Engineer: The target is a YraN family protein from Gulosibacter.

Target sequence: MARHITLGRDGEELAARYLSETGFEIVDRNWRCSDGEVDIVARGRGHLVFFEVKTRSSIGSGHPLDAITPTKVRRMMRVAHRWLDEHPGPFMPMRLDVVSIVMPRFASSTLLHIEGVGE

Starting binder sequence: RKHVTMVILGGGASPQEKVRQIVELMEEFMALGLDDLAEDLEDYLEQAIADAEDQLRNHPGDLTEAEKRATRAAIRRARATLREVRRRAAAR

This is the structural model for those sequences.
């Protein structure tokens, strides 16, 4: 039970570290609105990028790739537009990305950064 | 366009484990109709295969006979997966 909550938070921290180390500036985390939530908002690669972070303990468990279905992408887009409405700032093109992490208990973790899922 | 970057976090994954993990990810992408994402993993899989072949050739004493058999089986599956991804790409 608590493992899923702890695993997801461990995965989000791993994603945040990866993004910071690869040149992203994290500007918000765990932001919520009536349309849903976004896990990380960051500037980088010439974009304001909205991230969904999915963590699982093995490739065969859960479905972290659900975040790239058309329905889920449309929800991410709505949340992203709501964030932009509430956080005025200089224009940057926006992008939606997914970070998928597999964290096996006794092996190395694997991180996939999938850029541009909303195109 | 979608673009995938893969990072192995922390040391210690054997070449056989890396081959297996990448194959499973590519198969998952193909099952979801995300063939472009599977194609983005081809180079990662080729490198993992090369590492596994190098281990069998140059460091066989580091593996039991069962591990050698499993590694060869993983390489065979991986090469079949590469052929399938490329076949699907050629058909588009």
């Amino acid at each position: 039970m608590a493992r899923h909550i702890t695993l997801g938070r461990d995965g989000e921290e791993l994603a945040a570290r990866y993004l910071s180390e690869t040149g992203f500036e994290i500007v918000d985390r765990n932001w919520r609105c009536s349309d849903g939530e976004v896990d990380i908002v960051a500037r980088g690669r010439g974009h304001l990028v909205f991230f969904e972070v999915k963590t699982r303990s093995s490739i065969g468990s859960g479905h972290p790739l659900d975040a790239i279905t058309p329905t889920k992408v449309r929800r991410m887009m709505r949340v992203a537009h709501r964030w932009l409405d509430e956080h005025p700032g200089p224009f940057m093109p926006m992008r939606l990305d997914v970070v998928s992490i597999v964290m096996p208990r006794f092996a190395s973790s694997t991180l996939l950064h999938i850029e541009g899922v909303g195109e | 366009r979608k673009h995938v970057t893969m990072v192995i976090l922390g040391g210690g994954a054997s070449p056989q484990e890396k081959v297996r993990q990448i194959v499973e990810l590519m198969e998952e992408f193909m099952a979801l109709g995300l063939d472009d994402l599977a194609e983005d993993l081809e180079d990662y899989l080729e490198q993992a295969i090369a590492d596994a072949e190098d281990q069998l050739r140059n460091h066989p004493g580091d593996l039991t006979e069962a591990e050698k058999r499993a590694t060869r089986a993983a390489i065979r599956r991986a090469r079949a997966t590469l052929r399938e991804v490329r076949r699907r790409a050629a058909a588009r």

Analyst: All the structures and binding outcomes here are computed predictions, and none has been measured.

Engineer: The first trial changes the binder's Ile8 to Trp and Leu32 to Tyr. Is binding gained or reduced?

Analyst: Gained, by a large predicted margin. On the binder's strand, Ile8 only grazes the target, whereas Trp8 rests against target Thr110. In the first helix, Tyr32 meets target Leu65 as the leucine did, while Gln21 loses its hydrogen bond to target Thr110. The broad indole may cover the target's strand better, but neither change is tested alone. Both enter the parent sequence, the best design so far.

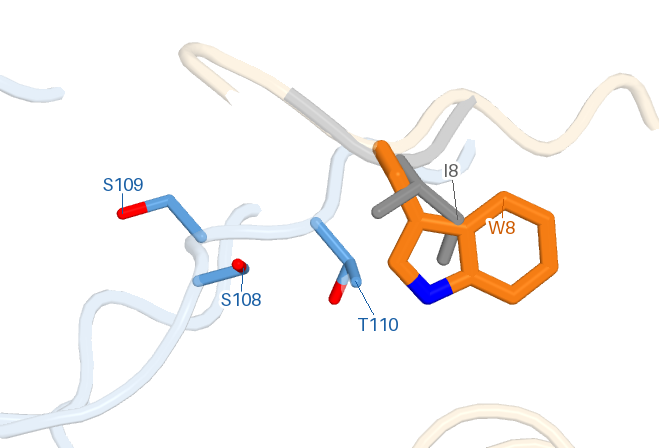
Binder Ile8 to Trp, with the old side chain gray, the new one orange, and target Ser108, Ser109 and Thr110 blue. Each close-up shows one of several predicted models, with close polar atoms joined by dashes; the discussion ignores those that don't recur across predictions.

Engineer: Does Leu9 to Gln, in the loop after the strand, improve binding, or is it a liability?

Analyst: Neither; it's predicted to be neutral. Gln9 keeps the backbone hydrogen bond and packing with target Ser109, and trades contact with target Thr110 and Leu111 for Leu14. That backbone bond needs no particular side chain, which may explain the tolerance. The parent sequence keeps Leu9.

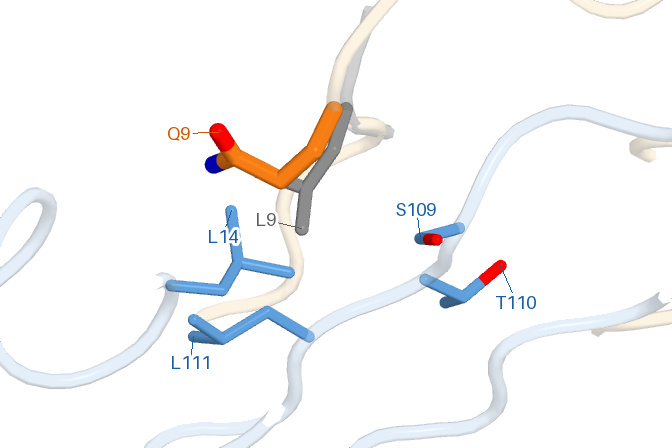
Binder Leu9 to Gln, beside target Leu14, Ser109, Thr110 and Leu111.

Engineer: Compare Met6 to Pro plus Gln21 to Thr with the parent sequence. Which binds more tightly?

Analyst: Neither; they look equivalent in the predictions. Met6 lies against target Thr110 and Leu112, and proline gives up most of that packing. From the first helix, Thr21 now contacts target Thr110, and binder Val7 gains contact with target Leu111. These shifts may offset each other. Neither change is kept.

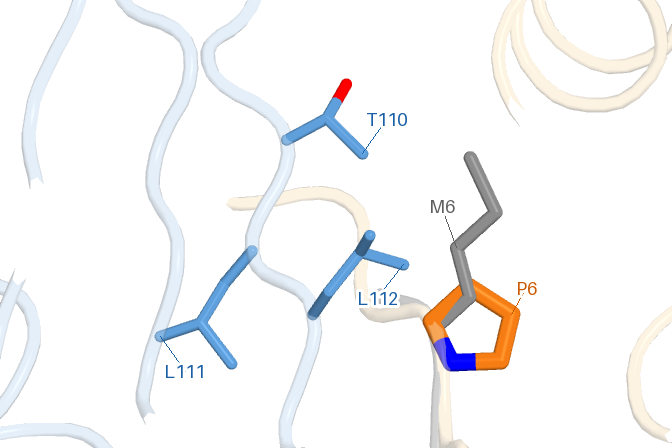
Binder Met6 to Pro, with target Thr110, Leu111 and Leu112.

Engineer: Is binding gained or reduced with Arg1 to Trp and Glu28 to Tyr?

Analyst: Predicted binding is reduced. Trp1 reaches target Ile114 from a previously little-engaged terminus. In the first helix, Tyr28 settles along the target loop around Ile59 and His63, hydrogen bonding to its backbone. However, Glu28's salt bridge to target Arg56 disappears, and binder Tyr32 leaves target Leu65. Those losses may outweigh the new contacts, and the parent sequence stands.

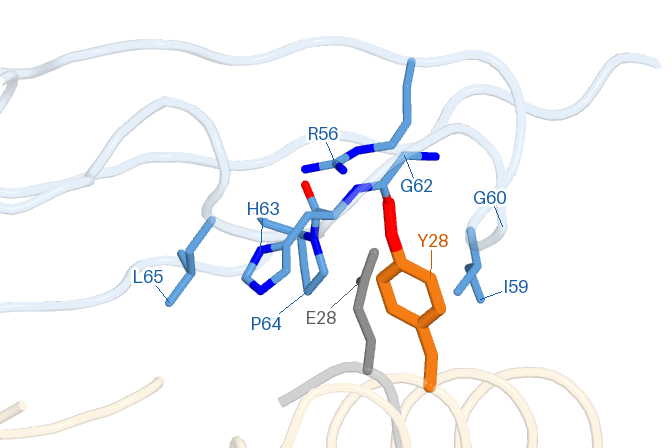
Binder Glu28 to Tyr, near target Arg56, Ile59, His63 and Leu65.

Engineer: Do Met6 to Tyr and Leu9 to Lys improve binding, or are they a liability?

Analyst: They're a large predicted liability. Tyr6 touches target Thr110 and Leu112, as methionine did. Lys9 forms a salt bridge with target Glu21 but gives up packing against target Thr110 and Leu111, and binder Glu28 loses its bridge to target Arg56. A rigid ring at position 6 could fit poorly, though the lysine may share the blame. Both are dropped.

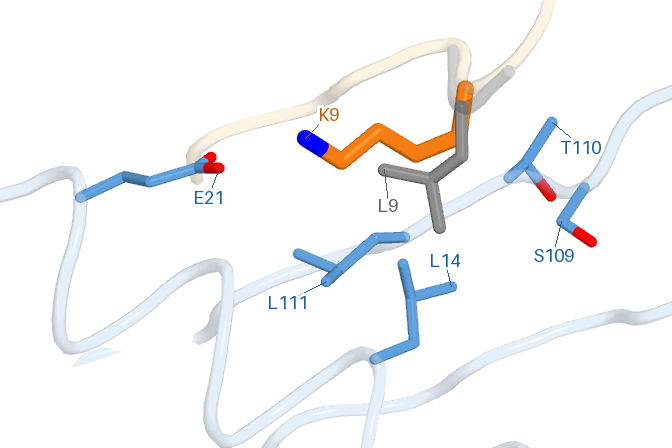
Binder Leu9 to Lys, with target Leu14, Glu21, Ser109 and Leu111.

Engineer: Which binds more tightly, the parent sequence or a variant with Met6 to Leu and Leu37 to Ile?

Analyst: The variant is predicted to. Leu6 keeps target Leu112 and lets go of Thr110, while Ile37, in the second helix, retains the contact with target Ile114. Binder Leu25 also loses contact with target Leu112. The branched side chains may fit these hydrophobic residues better, but the contacts don't explain the gain. Both changes join the parent sequence.

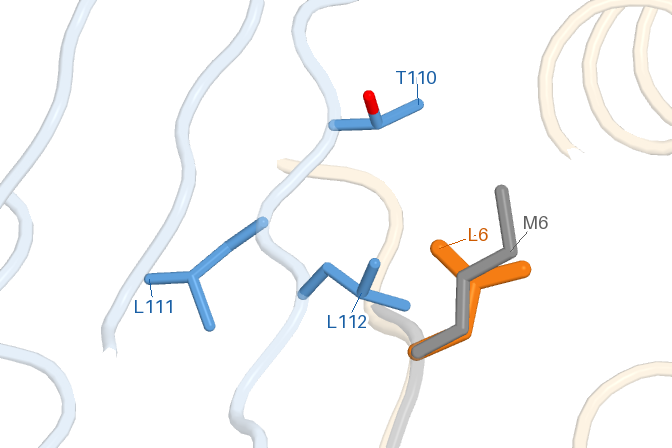
Binder Met6 to Leu, beside target Thr110, Leu111 and Leu112.

Engineer: With Leu6 to Phe and Gln21 to Asn, is binding gained or reduced?

Analyst: Reduced, according to the prediction. Phe6 contacts target Thr110 as well as Leu112, while the shorter Asn21 loses the hydrogen bond that Gln21 now makes to the backbone of target Ser108. Either the ring's bulk or the missing bond could be responsible. Neither change is carried forward.

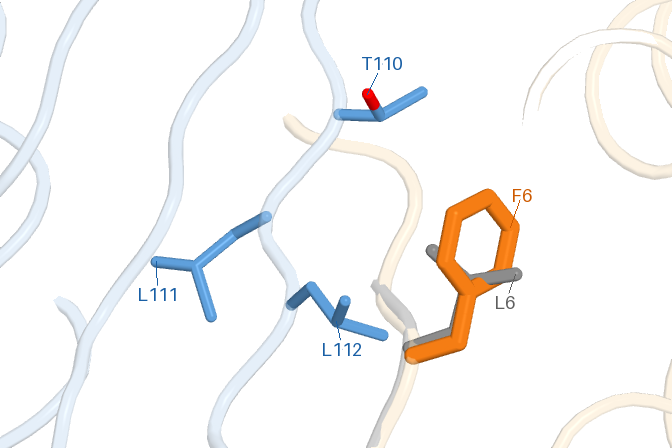
Binder Leu6 to Phe, with target Thr110, Leu111 and Leu112.

Engineer: Is Arg1 to Lys an improvement or a liability?

Analyst: Neither; computed binding is about the same. Arg1 has no stable partner on the target, and Lys1 only brushes target Glu119. Exchanging one positive side chain for another at this terminus seems to matter little, so Arg1 stays.

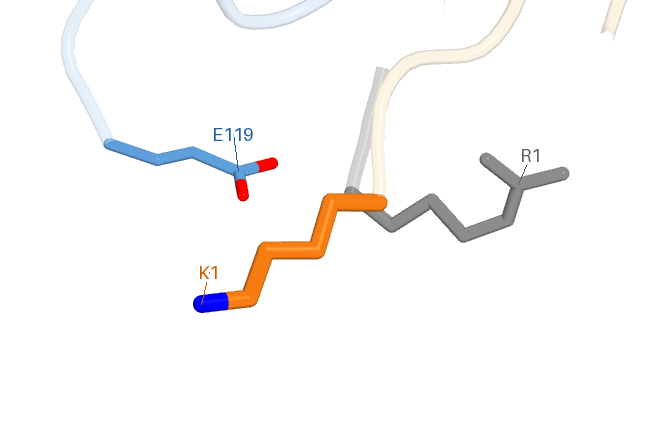
Binder Arg1 to Lys, near target Glu119.

Engineer: Compare the Asp40 to Gly variant with the parent sequence. Which holds the target more tightly?

Analyst: The variant does, as modelled. Position 40 lies in the second helix and makes no lasting target contact with either residue. Elsewhere, binder Lys2 gains a hydrogen bond to the backbone of target Gly116. Any benefit is presumably indirect, and it is hard to explain, since glycine usually destabilizes helices. Gly40 enters the parent sequence.

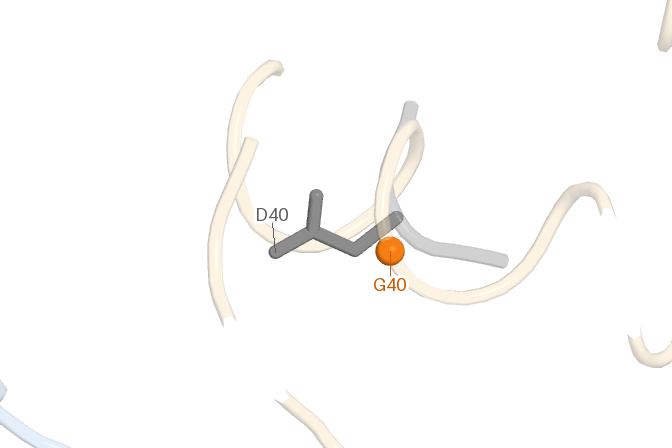
Binder Asp40 to Gly, with no target residue close enough to draw.

Engineer: Is binding gained or reduced with Leu9 to Tyr?

Analyst: Neither; it's essentially unchanged in the prediction. Tyr9 keeps the backbone bond to target Ser109 and the contact with Leu111, and reaches target Leu14 and Arg17. Meanwhile, binder Glu17 and Gln21 lose their hydrogen bonds to target Ser108, perhaps cancelling any benefit. Leu9 remains.

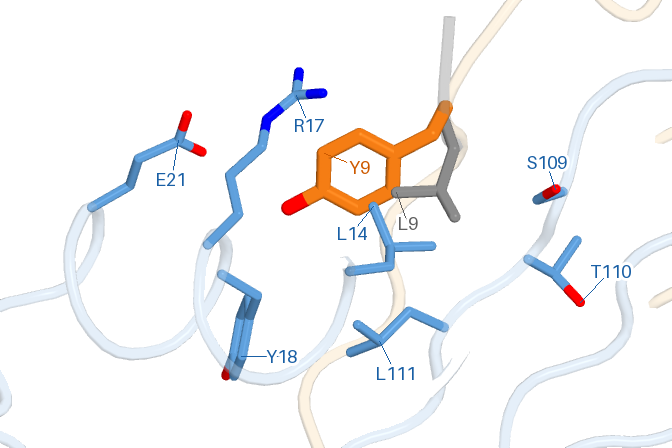
Binder Leu9 to Tyr, among target Leu14, Arg17, Ser109 and Leu111.

Engineer: Do Val4 to Asn and Ile37 to Gln help binding or hurt it?

Analyst: They're expected to hurt it badly. Val4, on the strand, and Ile37 both lie against target Ile114. Asn4 retains only target Leu112, and Gln37 has no steady partner. Binder Phe29 picks up target Ile114, but several hydrogen bonds elsewhere are lost. Polar amides probably make poor cover for this hydrophobic patch, though their separate costs are unknown. The parent sequence is retained.

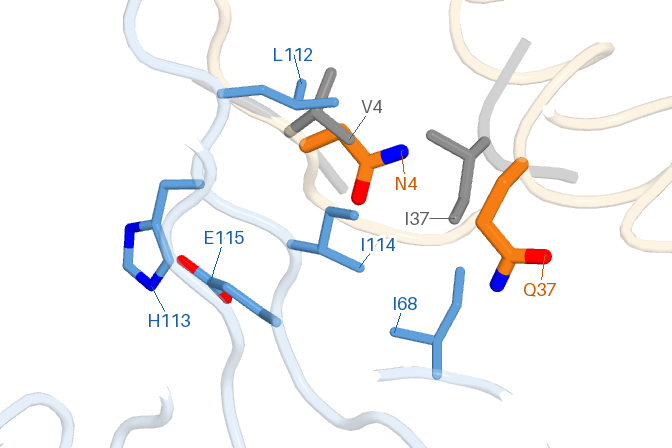
Binder Val4 to Asn and Ile37 to Gln, around target Ile68, Leu112 and Ile114.

Engineer: Set Leu9 to Lys with Tyr32 to Asp against the parent sequence. Which binds more tightly?

Analyst: The parent sequence is predicted to. Lys9 keeps the backbone bond to target Ser109 but exchanges target Thr110 and Leu111 for Leu14. Tyr32 leans on target His63 in the parent sequence, and the short, charged Asp32 finds no replacement contact. The first helix also loses its hydrogen bonds to target Ser108. Lost packing at either position could contribute, and both changes are set aside.

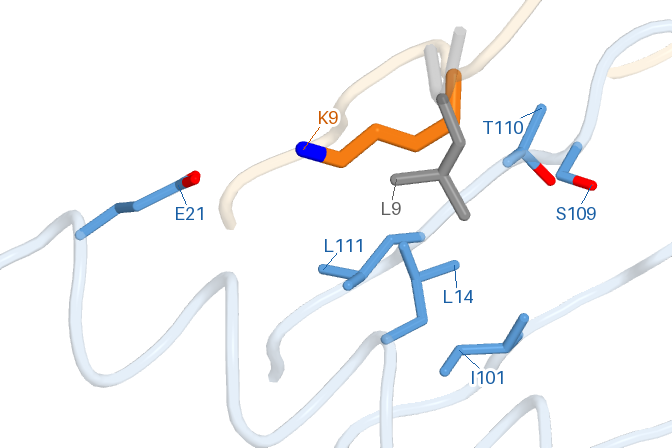
Binder Leu9 to Lys, near target Leu14, Ser109, Thr110 and Leu111.

Engineer: Does His3 to Met bring a gain or a reduction in binding?

Analyst: Neither, as far as the predictions go. Just before the strand, both residues contact target Glu115 and pair with it backbone to backbone, so the main chain probably matters more here than the side chain. His3 stays.

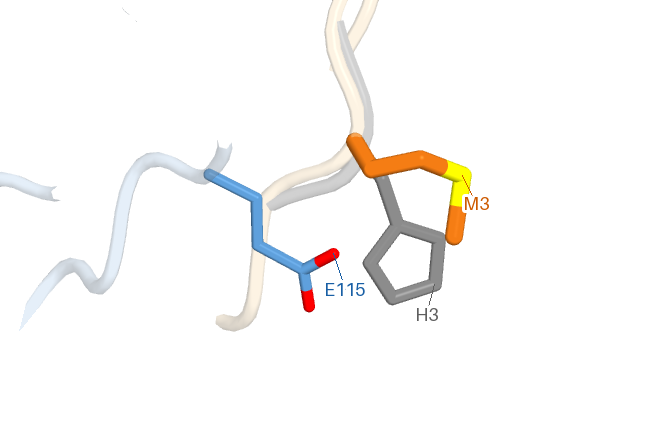
Binder His3 to Met, beside target Glu115.

Engineer: Do Gln21 to Thr and Leu25 to Glu, both in the first helix, improve binding, or are they a liability?

Analyst: Neither; the pair is computed to be neutral. Thr21 lacks the hydrogen bond to target Ser108. Glu25 preserves leucine's contact with target Ile59 and adds a hydrogen bond to target Thr110. Having a hydroxyl partner may make its charge tolerable here. The parent sequence is unchanged.

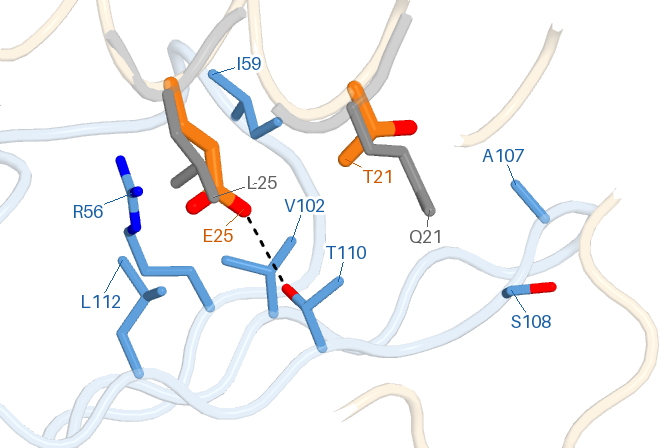
Binder Leu25 to Glu and Gln21 to Thr, with target Arg56, Ile59, Ser108 and Thr110.

Engineer: Which is the tighter binder, a variant with Val7 to Thr and Phe29 to Ser, or the parent sequence?

Analyst: The parent sequence, by prediction. Thr7 maintains strand pairing with target Leu111 but loses valine's contact with target Tyr18. In the first helix, Phe29 spans target Leu65 and Leu112, whereas Ser29 scarcely reaches the former. Both changes remove hydrophobic packing, a plausible cause, and neither is kept.

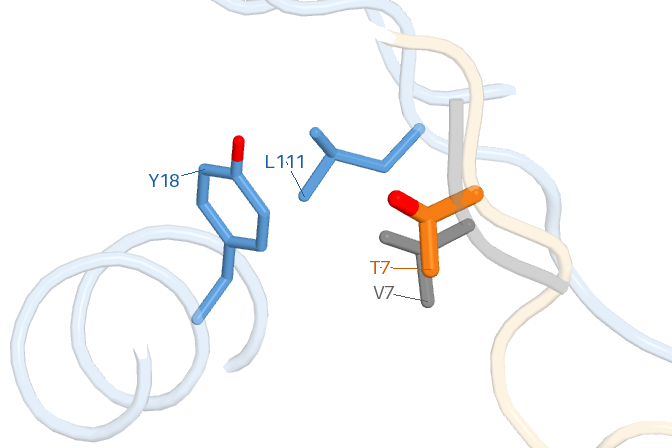
Binder Val7 to Thr, with target Tyr18 and Leu111.

Engineer: Is binding gained or reduced when Leu6 to Phe comes with Glu24 to Arg?

Analyst: Modelled binding is reduced. Phe6 again touches target Thr110 and Leu112. Arg24, in the first helix, stays against target Ile59 and adds a hydrogen bond to its backbone, while binder Glu17 loses its bonds to target Ser108. An aromatic at position 6 has now fared poorly with three different companions, which suggests a shape problem without isolating it. The pair is dropped.

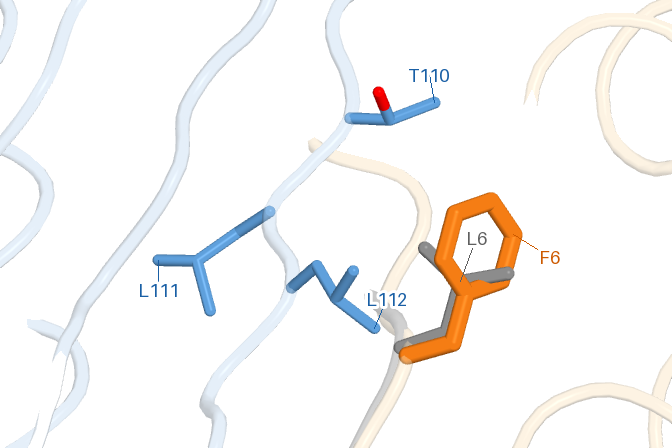
Binder Leu6 to Phe, next to target Thr110, Leu111 and Leu112.

Engineer: Are Trp8 to Phe and Gln21 to Thr an improvement or a liability?

Analyst: Neither; they're neutral in the prediction. Phe8 covers target Thr110 as tryptophan does, so a smaller ring may suffice. Thr21 again gives up the hydrogen bond to target Ser108, which appears dispensable. The parent sequence keeps Trp8 and Gln21.

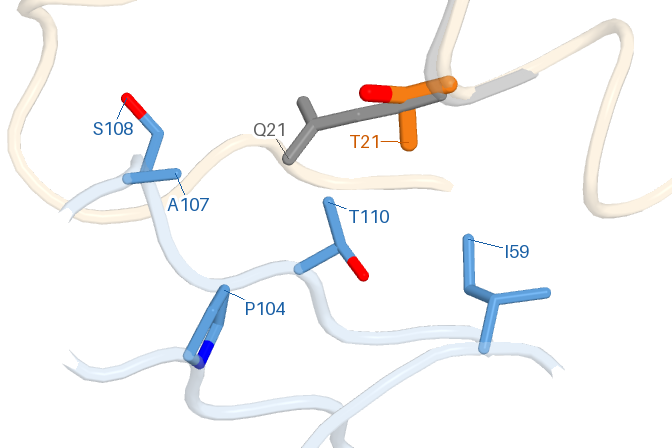
Binder Gln21 to Thr, near target Ile59, Ser108 and Thr110.

Engineer: Compare Tyr32 to Asn plus Ile37 to Arg with the parent sequence. Which binds more tightly?

Analyst: The parent sequence does, by a wide predicted margin. Asn32 loses the ring's contact with target His63. Arg37 still touches target Ile114 and hydrogen bonds to the backbone of target Glu115 and Gly116, but binder Lys2 loses its bond to that glycine, and binder Val4 leaves target Leu112. A long, charged side chain may disturb this hydrophobic patch, though the missing tyrosine could also matter. Neither change is adopted.

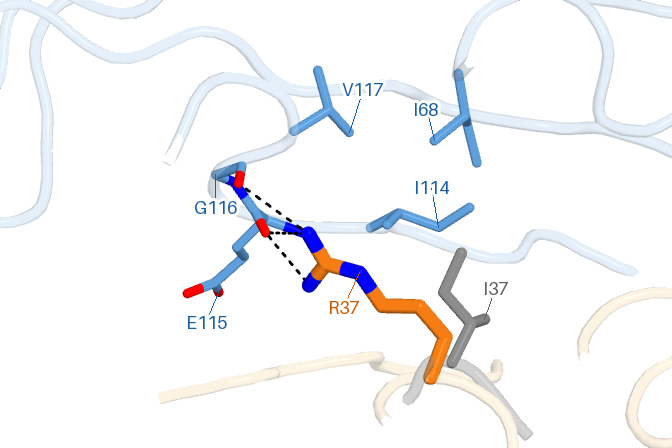
Binder Ile37 to Arg, with target Ile68, Ile114, Glu115 and Gly116.

Engineer: Which design is best overall?

Analyst: The one carrying Met6 to Leu, Ile8 to Trp, Leu32 to Tyr, Leu37 to Ile and Asp40 to Gly. Its predicted binding is far better than the starting design's, and its interface is modelled with confidence.

Final binder sequence: RKHVTLVWLGGGASPQEKVRQIVELMEEFMAYGLDDIAEGLEDYLEQAIADAEDQLRNHPGDLTEAEKRATRAAIRRARATLREVRRRAAAR

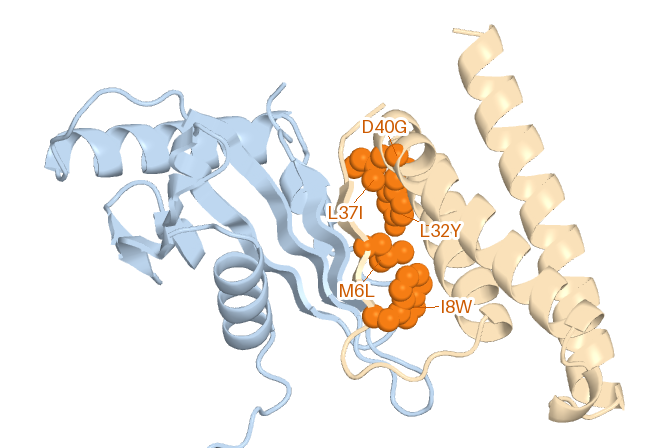
The whole final complex, with the target pale blue, the binder pale orange, and side chains that differ from the start as orange spheres.

Engineer: What does this target want from a binder?

Analyst: The predictions favor a strand whose backbone at positions 3, 5, 7 and 9 pairs with target Glu115, His113, Leu111 and Ser109. Around it they favor aliphatic side chains, with binder Val4, Leu6 and Ile37 covering target Leu112 and Ile114, and binder Val7 against target Tyr18. Aromatic rings suit binder positions 8, 29 and 32, facing target Thr110, Leu65 and His63 respectively, and an acid at 28 pairs with target Arg56. Glycine is favored over aspartate at 40, for unclear reasons.

Binder positions 1, 3, 9, 21 and 25 tolerate some substitutions. The predictions argue against aromatics at 6 or 28, lysine at 9, small polar residues at 7, 29 or 32, and especially the combinations placing polar or charged residues at 4 or 37. Each of those warnings rests on paired changes, so no single position's share is established.